# Fitting a nanobody to the helices of YgaV

How does a binder cover a surface where oily side chains sit right beside charged ones? Burying the oily groups is generally favourable, but taking water away from a charge is costly unless a polar partner replaces it. That was the problem posed by a largely helical site on our target, the putative HTH-type transcriptional regulator YgaV.

Here is the target: MTENTCVTEFEPASLNEEEEEKLAVQAKALAHPARVRLLKIMAAQPGCVGGDLVNSIGLAQSTVSEHLRILKDAGFILAEVQRPRICYSVNRSELKSFSFLFESSFKL

And here is the starting nanobody: EVQLVESGGGLVQPGRSLTLSCAASGFTISNRYMGWYRQAPGKQRELVAAILGSATLYADSVKGRFTISRDNAKNSIYLQMNSLRPEDTALYYCAAAEGGFPGYYWGQGTQVTVSS

The predicted pose of the binder on its target:
Amino acid sequence: MTENTCVTEFEPASLNEEEEEKLAVQAKALAHPARVRLLKIMAAQPGCVGGDLVNSIGLAQSTVSEHLRILKDAGFILAEVQRPRICYSVNRSELKSFSFLFESSFKL
Amino acid sequence: EVQLVESGGGLVQPGRSLTLSCAASGFTISNRYMGWYRQAPGKQRELVAAILGSATLYADSVKGRFTISRDNAKNSIYLQMNSLRPEDTALYYCAAAEGGFPGYYWGQGTQVTVSS
């Protein structure tokens, strides 16, 4: 089948505003290369990560803190207070849920 | 006003089965992300199974043993848990995606204990 024609009439789609909004909010949190890199570093670790995370990325501490806040607010990371520091880890369940939401929303 | 009420937990021997139920009120579950999560003592809450439309997702640890399903007429989801293992011991929660936010509505949980 090699025809490459635009649809002239389309079928109604099953739309779900709540799931669409969740997908968009979470996708926006991932829409920065530094945030993707931070997630990859955290996901590679066997436990939570502290101050060494800032040193691993080559950005100012205030910039890294803002990226971590964005990821945390989207549900992708967990923060645990281990005085005197905060220890971060990937929320693997939420990443799996996001992946599932992405695939299901577009029938992949 | 949104409520999720889990039921069906209990004490069972390894290898046995349980069916968990989650009745939703305050919203319609059709076309909604719904899921089962569990939390063992001292561990973080983890995804067990999720359903959206006809699509399902399972954690690797339960794939082939657990089945999530939805009954739109009863506004409920279920978790059929077969071949239960001691490692499945946890407080099981029903979850629904919170509209427009990354968060969830949660039930109070139902305890499943698998021991000899």

Every structure here, and every gain, loss or tie, was computed rather than measured. Numbering runs sequentially along each chain, without an antibody scheme. All substitutions were in the binder, and each variant was built on, and ranked against, the running best.

## The binding loops and the target's helical face

In the starting model, the binder's CDR1 and CDR2 loops gathered around target Phe100, while CDR3 reached target Val25, Ala74 and Glu94.

We begin with L57V+Y104T: relative to the starting design, predicted binding deteriorated sharply. Binder Leu57 had rested against target Lys96 and Phe100, and binder Tyr104 had packed against and hydrogen-bonded to target Glu94. Both replacements shortened the side chain, but the variant could not be placed reliably, and the blame could not be divided.

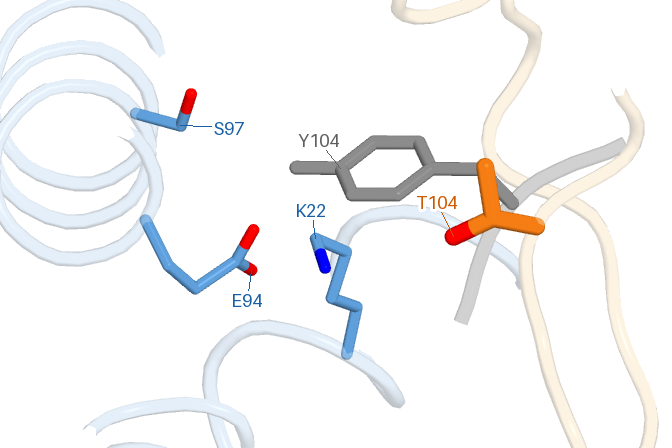
Y104T laid onto the earlier pose, with the old side chain gray, the new one orange, and target Lys22, Glu94 and Ser97 blue. Throughout, dashed lines are the polar contacts of just the one model drawn; the discussion ignores those that don't recur across predictions.

R32H likely made the nanobody a far looser binder than the running best, and left its modelled position uncertain. Arg32, in CDR1, had only grazed target Asn16, Glu18 and Glu19, so direct contacts explained little. Perhaps its positive charge mattered near those glutamates, since histidine is mostly neutral.

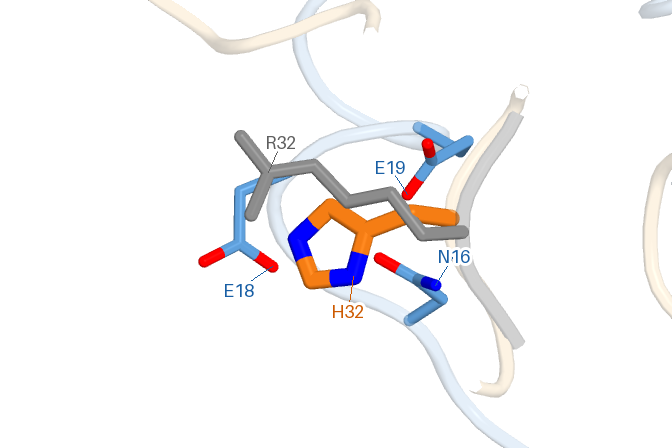
R32H overlaid on the earlier pose, with target Asn16, Glu18 and Glu19.

The Y104F variant was expected to bind much less tightly than the running best. Phenylalanine kept the ring but lacked the hydroxyl for the hydrogen bond to target Glu94. No dependable complex emerged, which suggested that the ring alone was not enough.

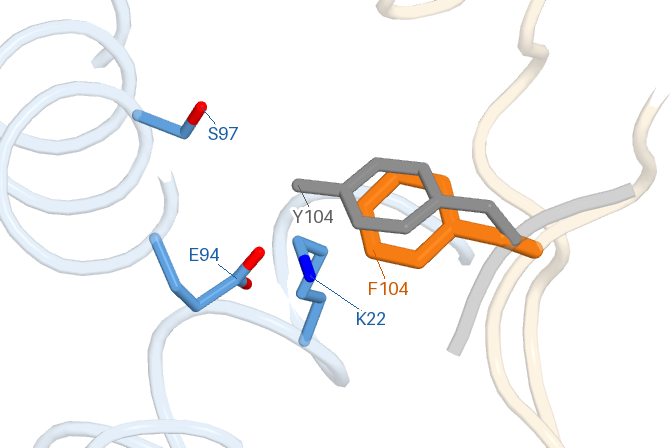
Y104F overlaid on the earlier pose, with target Lys22, Glu94 and Ser97.

Versus the running best, P102L was predicted to be about an equally good binder. In CDR3, leucine kept proline's contacts with target Val25 and Ala74 and added Lys22 and Gln26. Meanwhile, binder Tyr33 lost its packing against target Glu19, and binder Tyr37 its hydrogen bond to target Ser97. Gains and losses may have cancelled, and proline stayed.

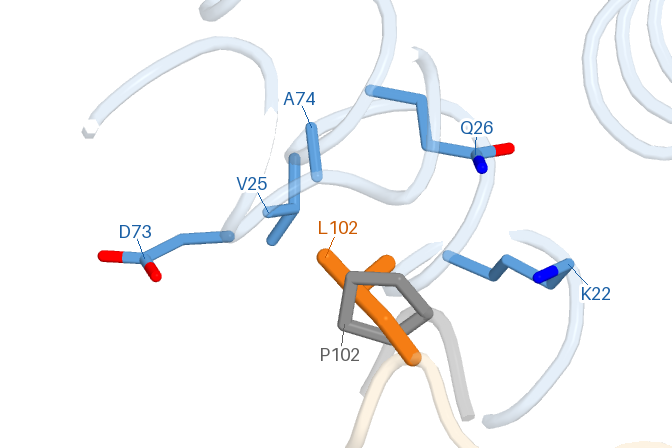
P102L with target Lys22, Val25, Gln26, Asp73 and Ala74.

## Around target Phe100 and Glu94

Basically, L52W+L57F pushed predicted binding steeply downward. Both CDR2 leucines had leaned on target Phe100, with Leu52 also meeting target Ser104. Larger rings may have crowded that patch, though there was no trustworthy structure to show it.

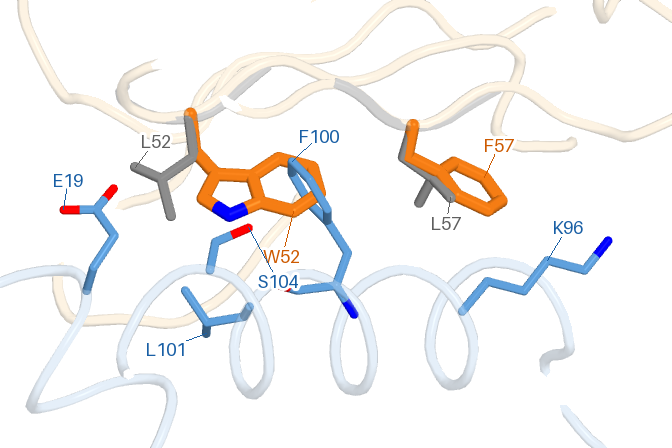
L52W+L57F overlaid on the earlier pose, with target Lys96, Phe100 and Ser104.

Next came L52F alone, and computed binding again fell far below the running best. Leucine's fit against target Phe100 and Ser104 gave way to no settled arrangement. A rigid ring at position 52 was apparently disruptive by itself.

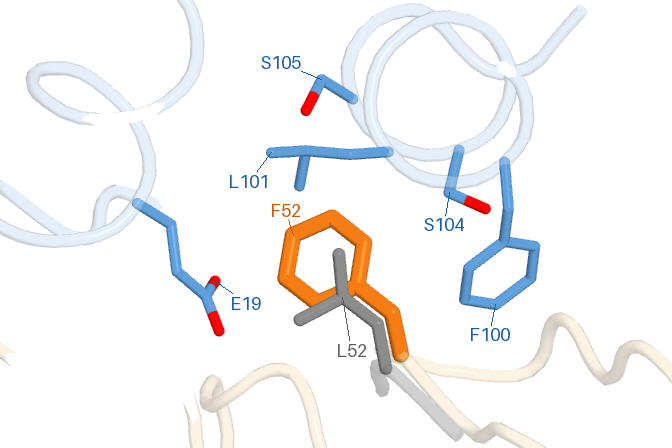
L52F with target Glu19, Phe100, Leu101 and Ser104.

R32K+Y104N was predicted to make a much looser binder, with no clear docking position. Lysine preserved the binder's charge near target Glu18 and Glu19, while asparagine lacked tyrosine's reach toward target Glu94. Given Y104F, losing the tyrosine could have sufficed, but the lysine was never tested alone.

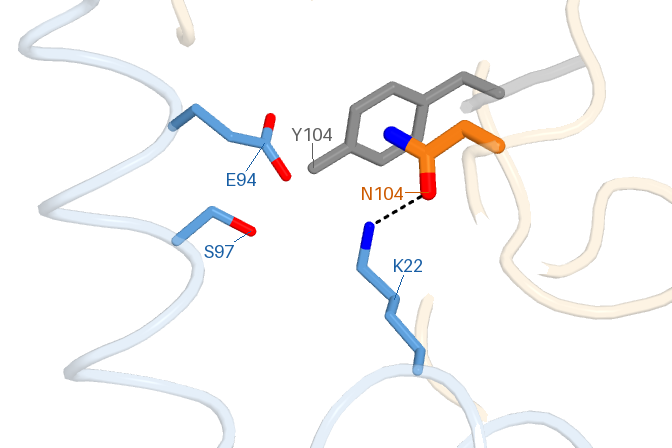
Y104N with target Lys22, Glu94 and Ser97.

The Y33T variant was expected to hold the target far less tightly than the running best. Tyr33, in CDR1, had spanned target Glu19, Ser97 and Phe100, with a hydrogen bond to Ser97 and a backbone one to Glu19. Threonine was probably too short to fill that space, and no convincing complex formed.

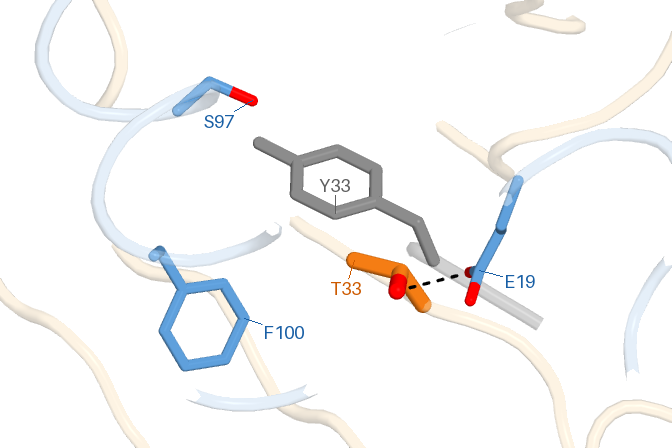
Y33T with target Glu19, Ser97 and Phe100.

Versus the running best, Y104E was modelled as much the weaker binder, and its placement was unresolved. It removed the ring that had lain against target Glu94 and presumably set one negative charge beside another.

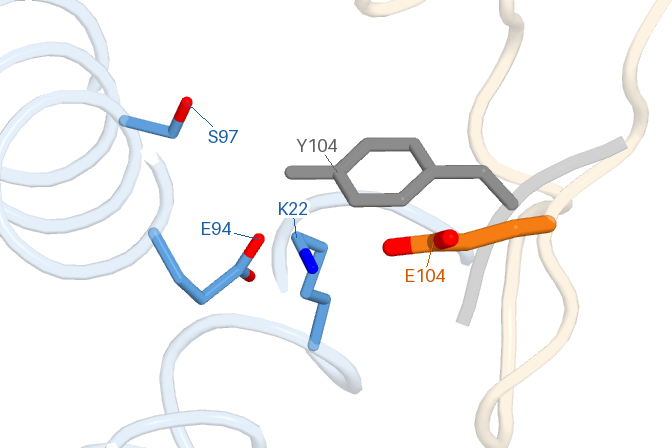
Y104E overlaid on the earlier pose, with target Lys22, Glu94 and Ser97.

L52E, put simply, drove computed binding far down. With no reliable structure, we can only infer why: an acid here may have been repelled by target Glu19 and made a poor replacement for leucine against target Phe100. The starting design remained the running best.

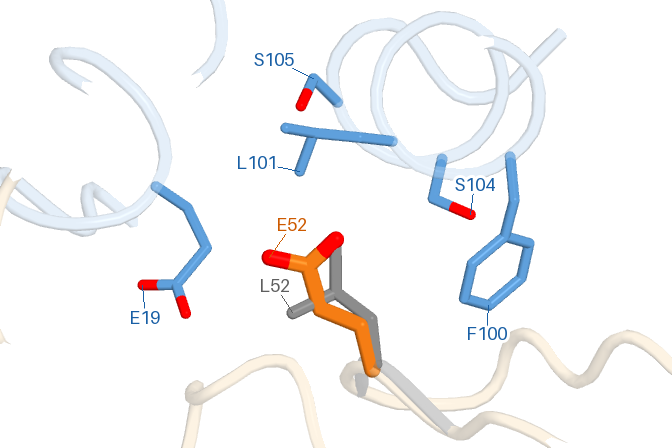
L52E overlaid on the earlier pose, with target Glu19, Phe100 and Ser104.

## Around target Glu18 and Lys22

Now A97I+F101K: relative to the running best, predicted binding improved, and both CDR3 substitutions were carried forward. Ala97 had only brushed target Glu19 and Lys22, whereas isoleucine packed against both, plus Glu18 and Leu101. Binder Phe101 had scarcely met target Lys22, and its replacement made no lasting contact. Binder Asn31 lost its backbone hydrogen bond to target Asn16. The new packing was a plausible cause, but this pair alone could not establish that.

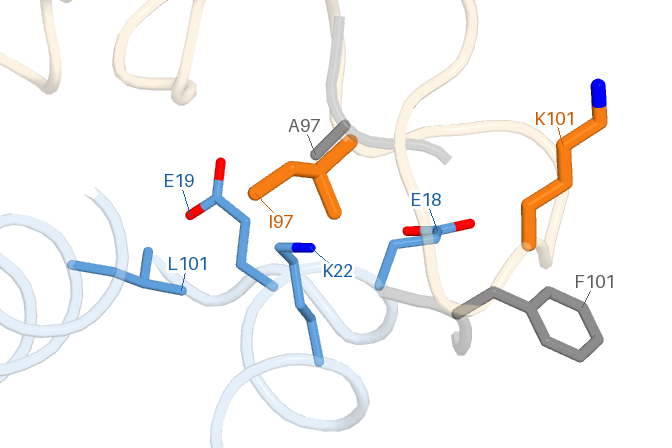
A97I+F101K with target Glu18, Glu19, Lys22 and Leu101.

G99S likely made a tighter binder, by the same calculations, and joined the running best. Glycine had hardly reached target Glu18, but serine settled against it, and binder Pro102 regained its packing against target Val25. The small side chain may have both added contact and steadied CDR3.

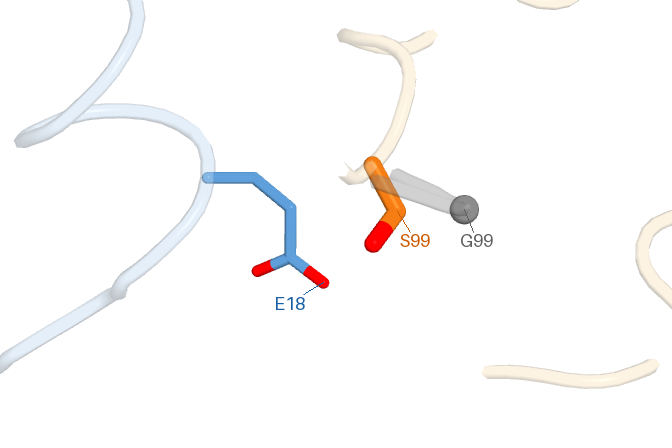
G99S with target Glu18.

The N31L+T56I variant was expected to bind far less tightly than the running best, and could not be docked with confidence. Binder Asn31 had only skimmed target Ser14 and Glu19, as binder Thr56 had target Phe100. Both polar residues became oily, but such light contacts did not explain the loss.

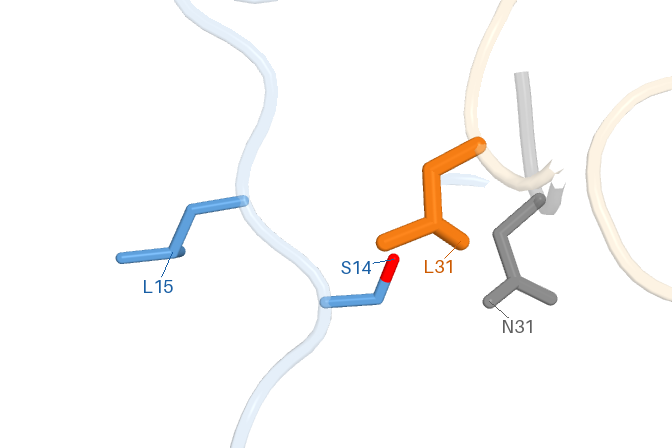
N31L overlaid on the earlier pose, with target Ser14 and Leu15.

## Between target Phe100 and the glutamates

Versus the running best, L57D was predicted to be by far the weaker binder, with no well-defined complex. Binder Leu57 had covered part of target Phe100. A short, charged aspartate was probably costly to bury against that ring.

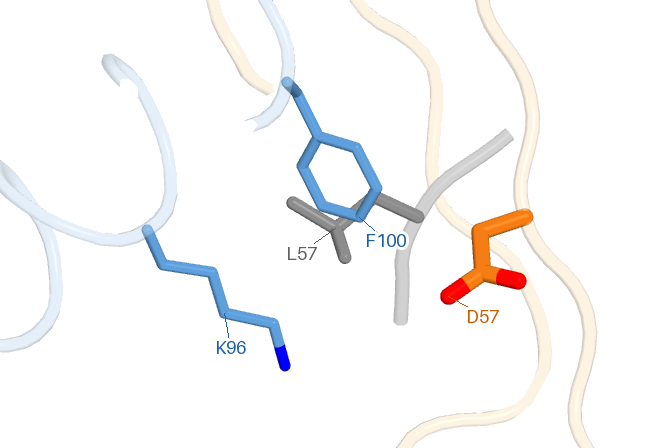
L57D with target Lys96 and Phe100.

Basically, I97D sent modelled binding sharply downward. Binder Ile97 had nestled among target Glu18, Glu19, Lys22 and Leu101. Aspartate yielded no credible placement, plausibly because it gave up nonpolar packing and brought a negative charge toward the glutamates.

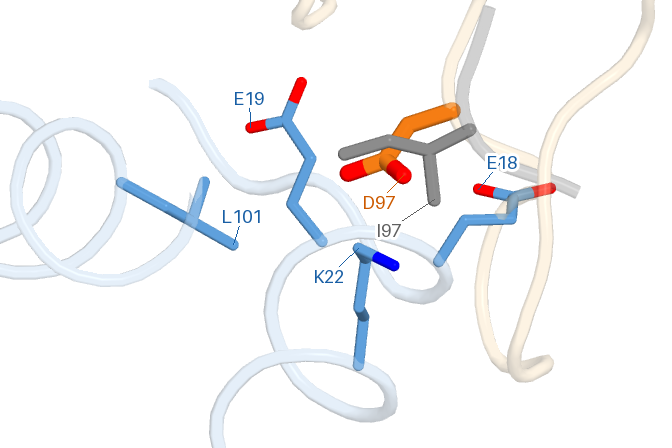
I97D overlaid on the earlier pose, with target Glu18, Glu19, Lys22 and Leu101.

With L52R, predicted binding improved on the running best, and arginine was kept. Leucine had touched target Phe100, Leu101 and Ser104. Arginine gave up Leu101, retained the others and reached Ser105, while forming a salt bridge with target Glu19 and a hydrogen bond to the Ser104 backbone. Elsewhere, binder Gly100 gained a backbone hydrogen bond to target Glu21, and binder Tyr33 stopped packing against Glu19. Unlike the rings or the acid, arginine seemed to serve both sides of this patch, offering a flexible hydrocarbon stem and a positive tip.

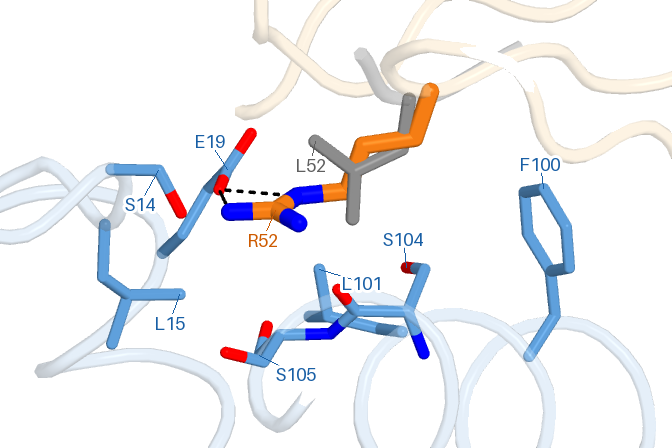
L52R with target Glu19, Phe100, Leu101, Ser104 and Ser105.

E98S likely left the modelled binder neither tighter nor looser, and was not kept. Either residue at this CDR3 position made only glancing contact with target Glu18. Binder Tyr105 gained packing and a hydrogen bond with Glu18, and binder Ser99 reached target Glu21. But binder Ile97 lost Glu18, and Gly100 its bond to Glu21, in what looked like an even trade.

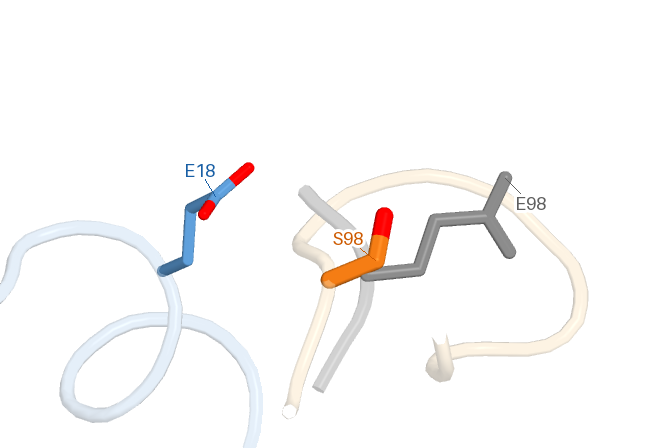
E98S with target Glu18.

The I97A variant was expected to bind far less tightly than the running best. Isoleucine's packing against target Glu18, Lys22 and Leu101 dwindled to faint contact with Glu18, Glu19 and Lys22. Target Ser97 gained hydrogen bonds from binder Tyr33 and Tyr37 but lost that from Tyr104. This reversal isolated position 97 and supported the idea that its nonpolar bulk mattered.

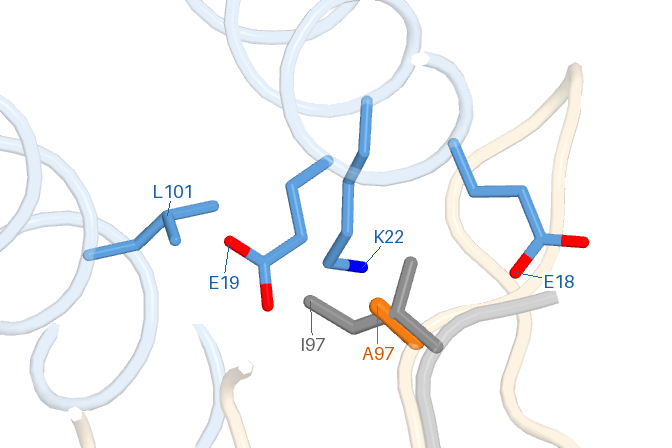
I97A with target Glu18, Glu19, Lys22 and Leu101.

## The whole interface

The best design overall carried L52R+A97I+G99S+F101K. It ranked far above the start in predicted binding, with moderate confidence in the modelled interface.

Here is its sequence: EVQLVESGGGLVQPGRSLTLSCAASGFTISNRYMGWYRQAPGKQRELVAAIRGSATLYADSVKGRFTISRDNAKNSIYLQMNSLRPEDTALYYCAAIESGKPGYYWGQGTQVTVSS

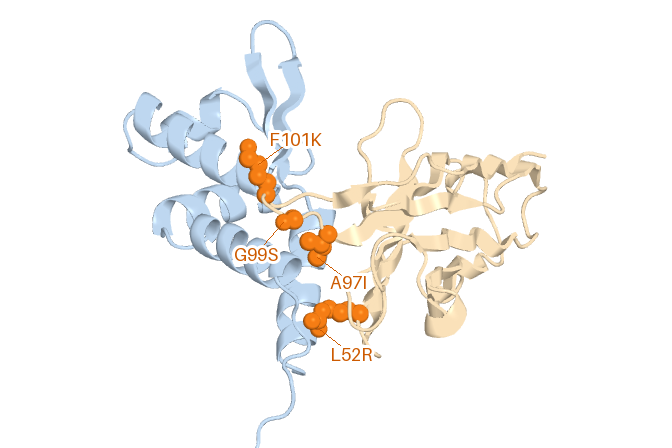
The final complex, with the target pale blue, the binder pale orange, and side chains that differ from the start as orange spheres.

So what did this target want? In CDR3, the predictions favoured nonpolar bulk at Ile97, against target Leu101 and the stems of Glu18 and Lys22, and serine over glycine at position 99. They favoured an intact Tyr104, hydrogen-bonded to target Glu94 and Ser97. Around target Phe100, they favoured the binder's aromatic Tyr33 and aliphatic Leu57. They also favoured arginine at binder positions 32 and 52, which in the final model formed salt bridges with target Glu18 and Glu19, respectively.

Binder positions 98 and 102 tolerated the substitutions tried. The predictions disfavoured acids at 52, 57, 97 and 104, rings at 52, and shorter side chains at 33 and 97. Overall, they favoured covering the target's oily patches closely while meeting its glutamates with positive charges or hydrogen-bond donors.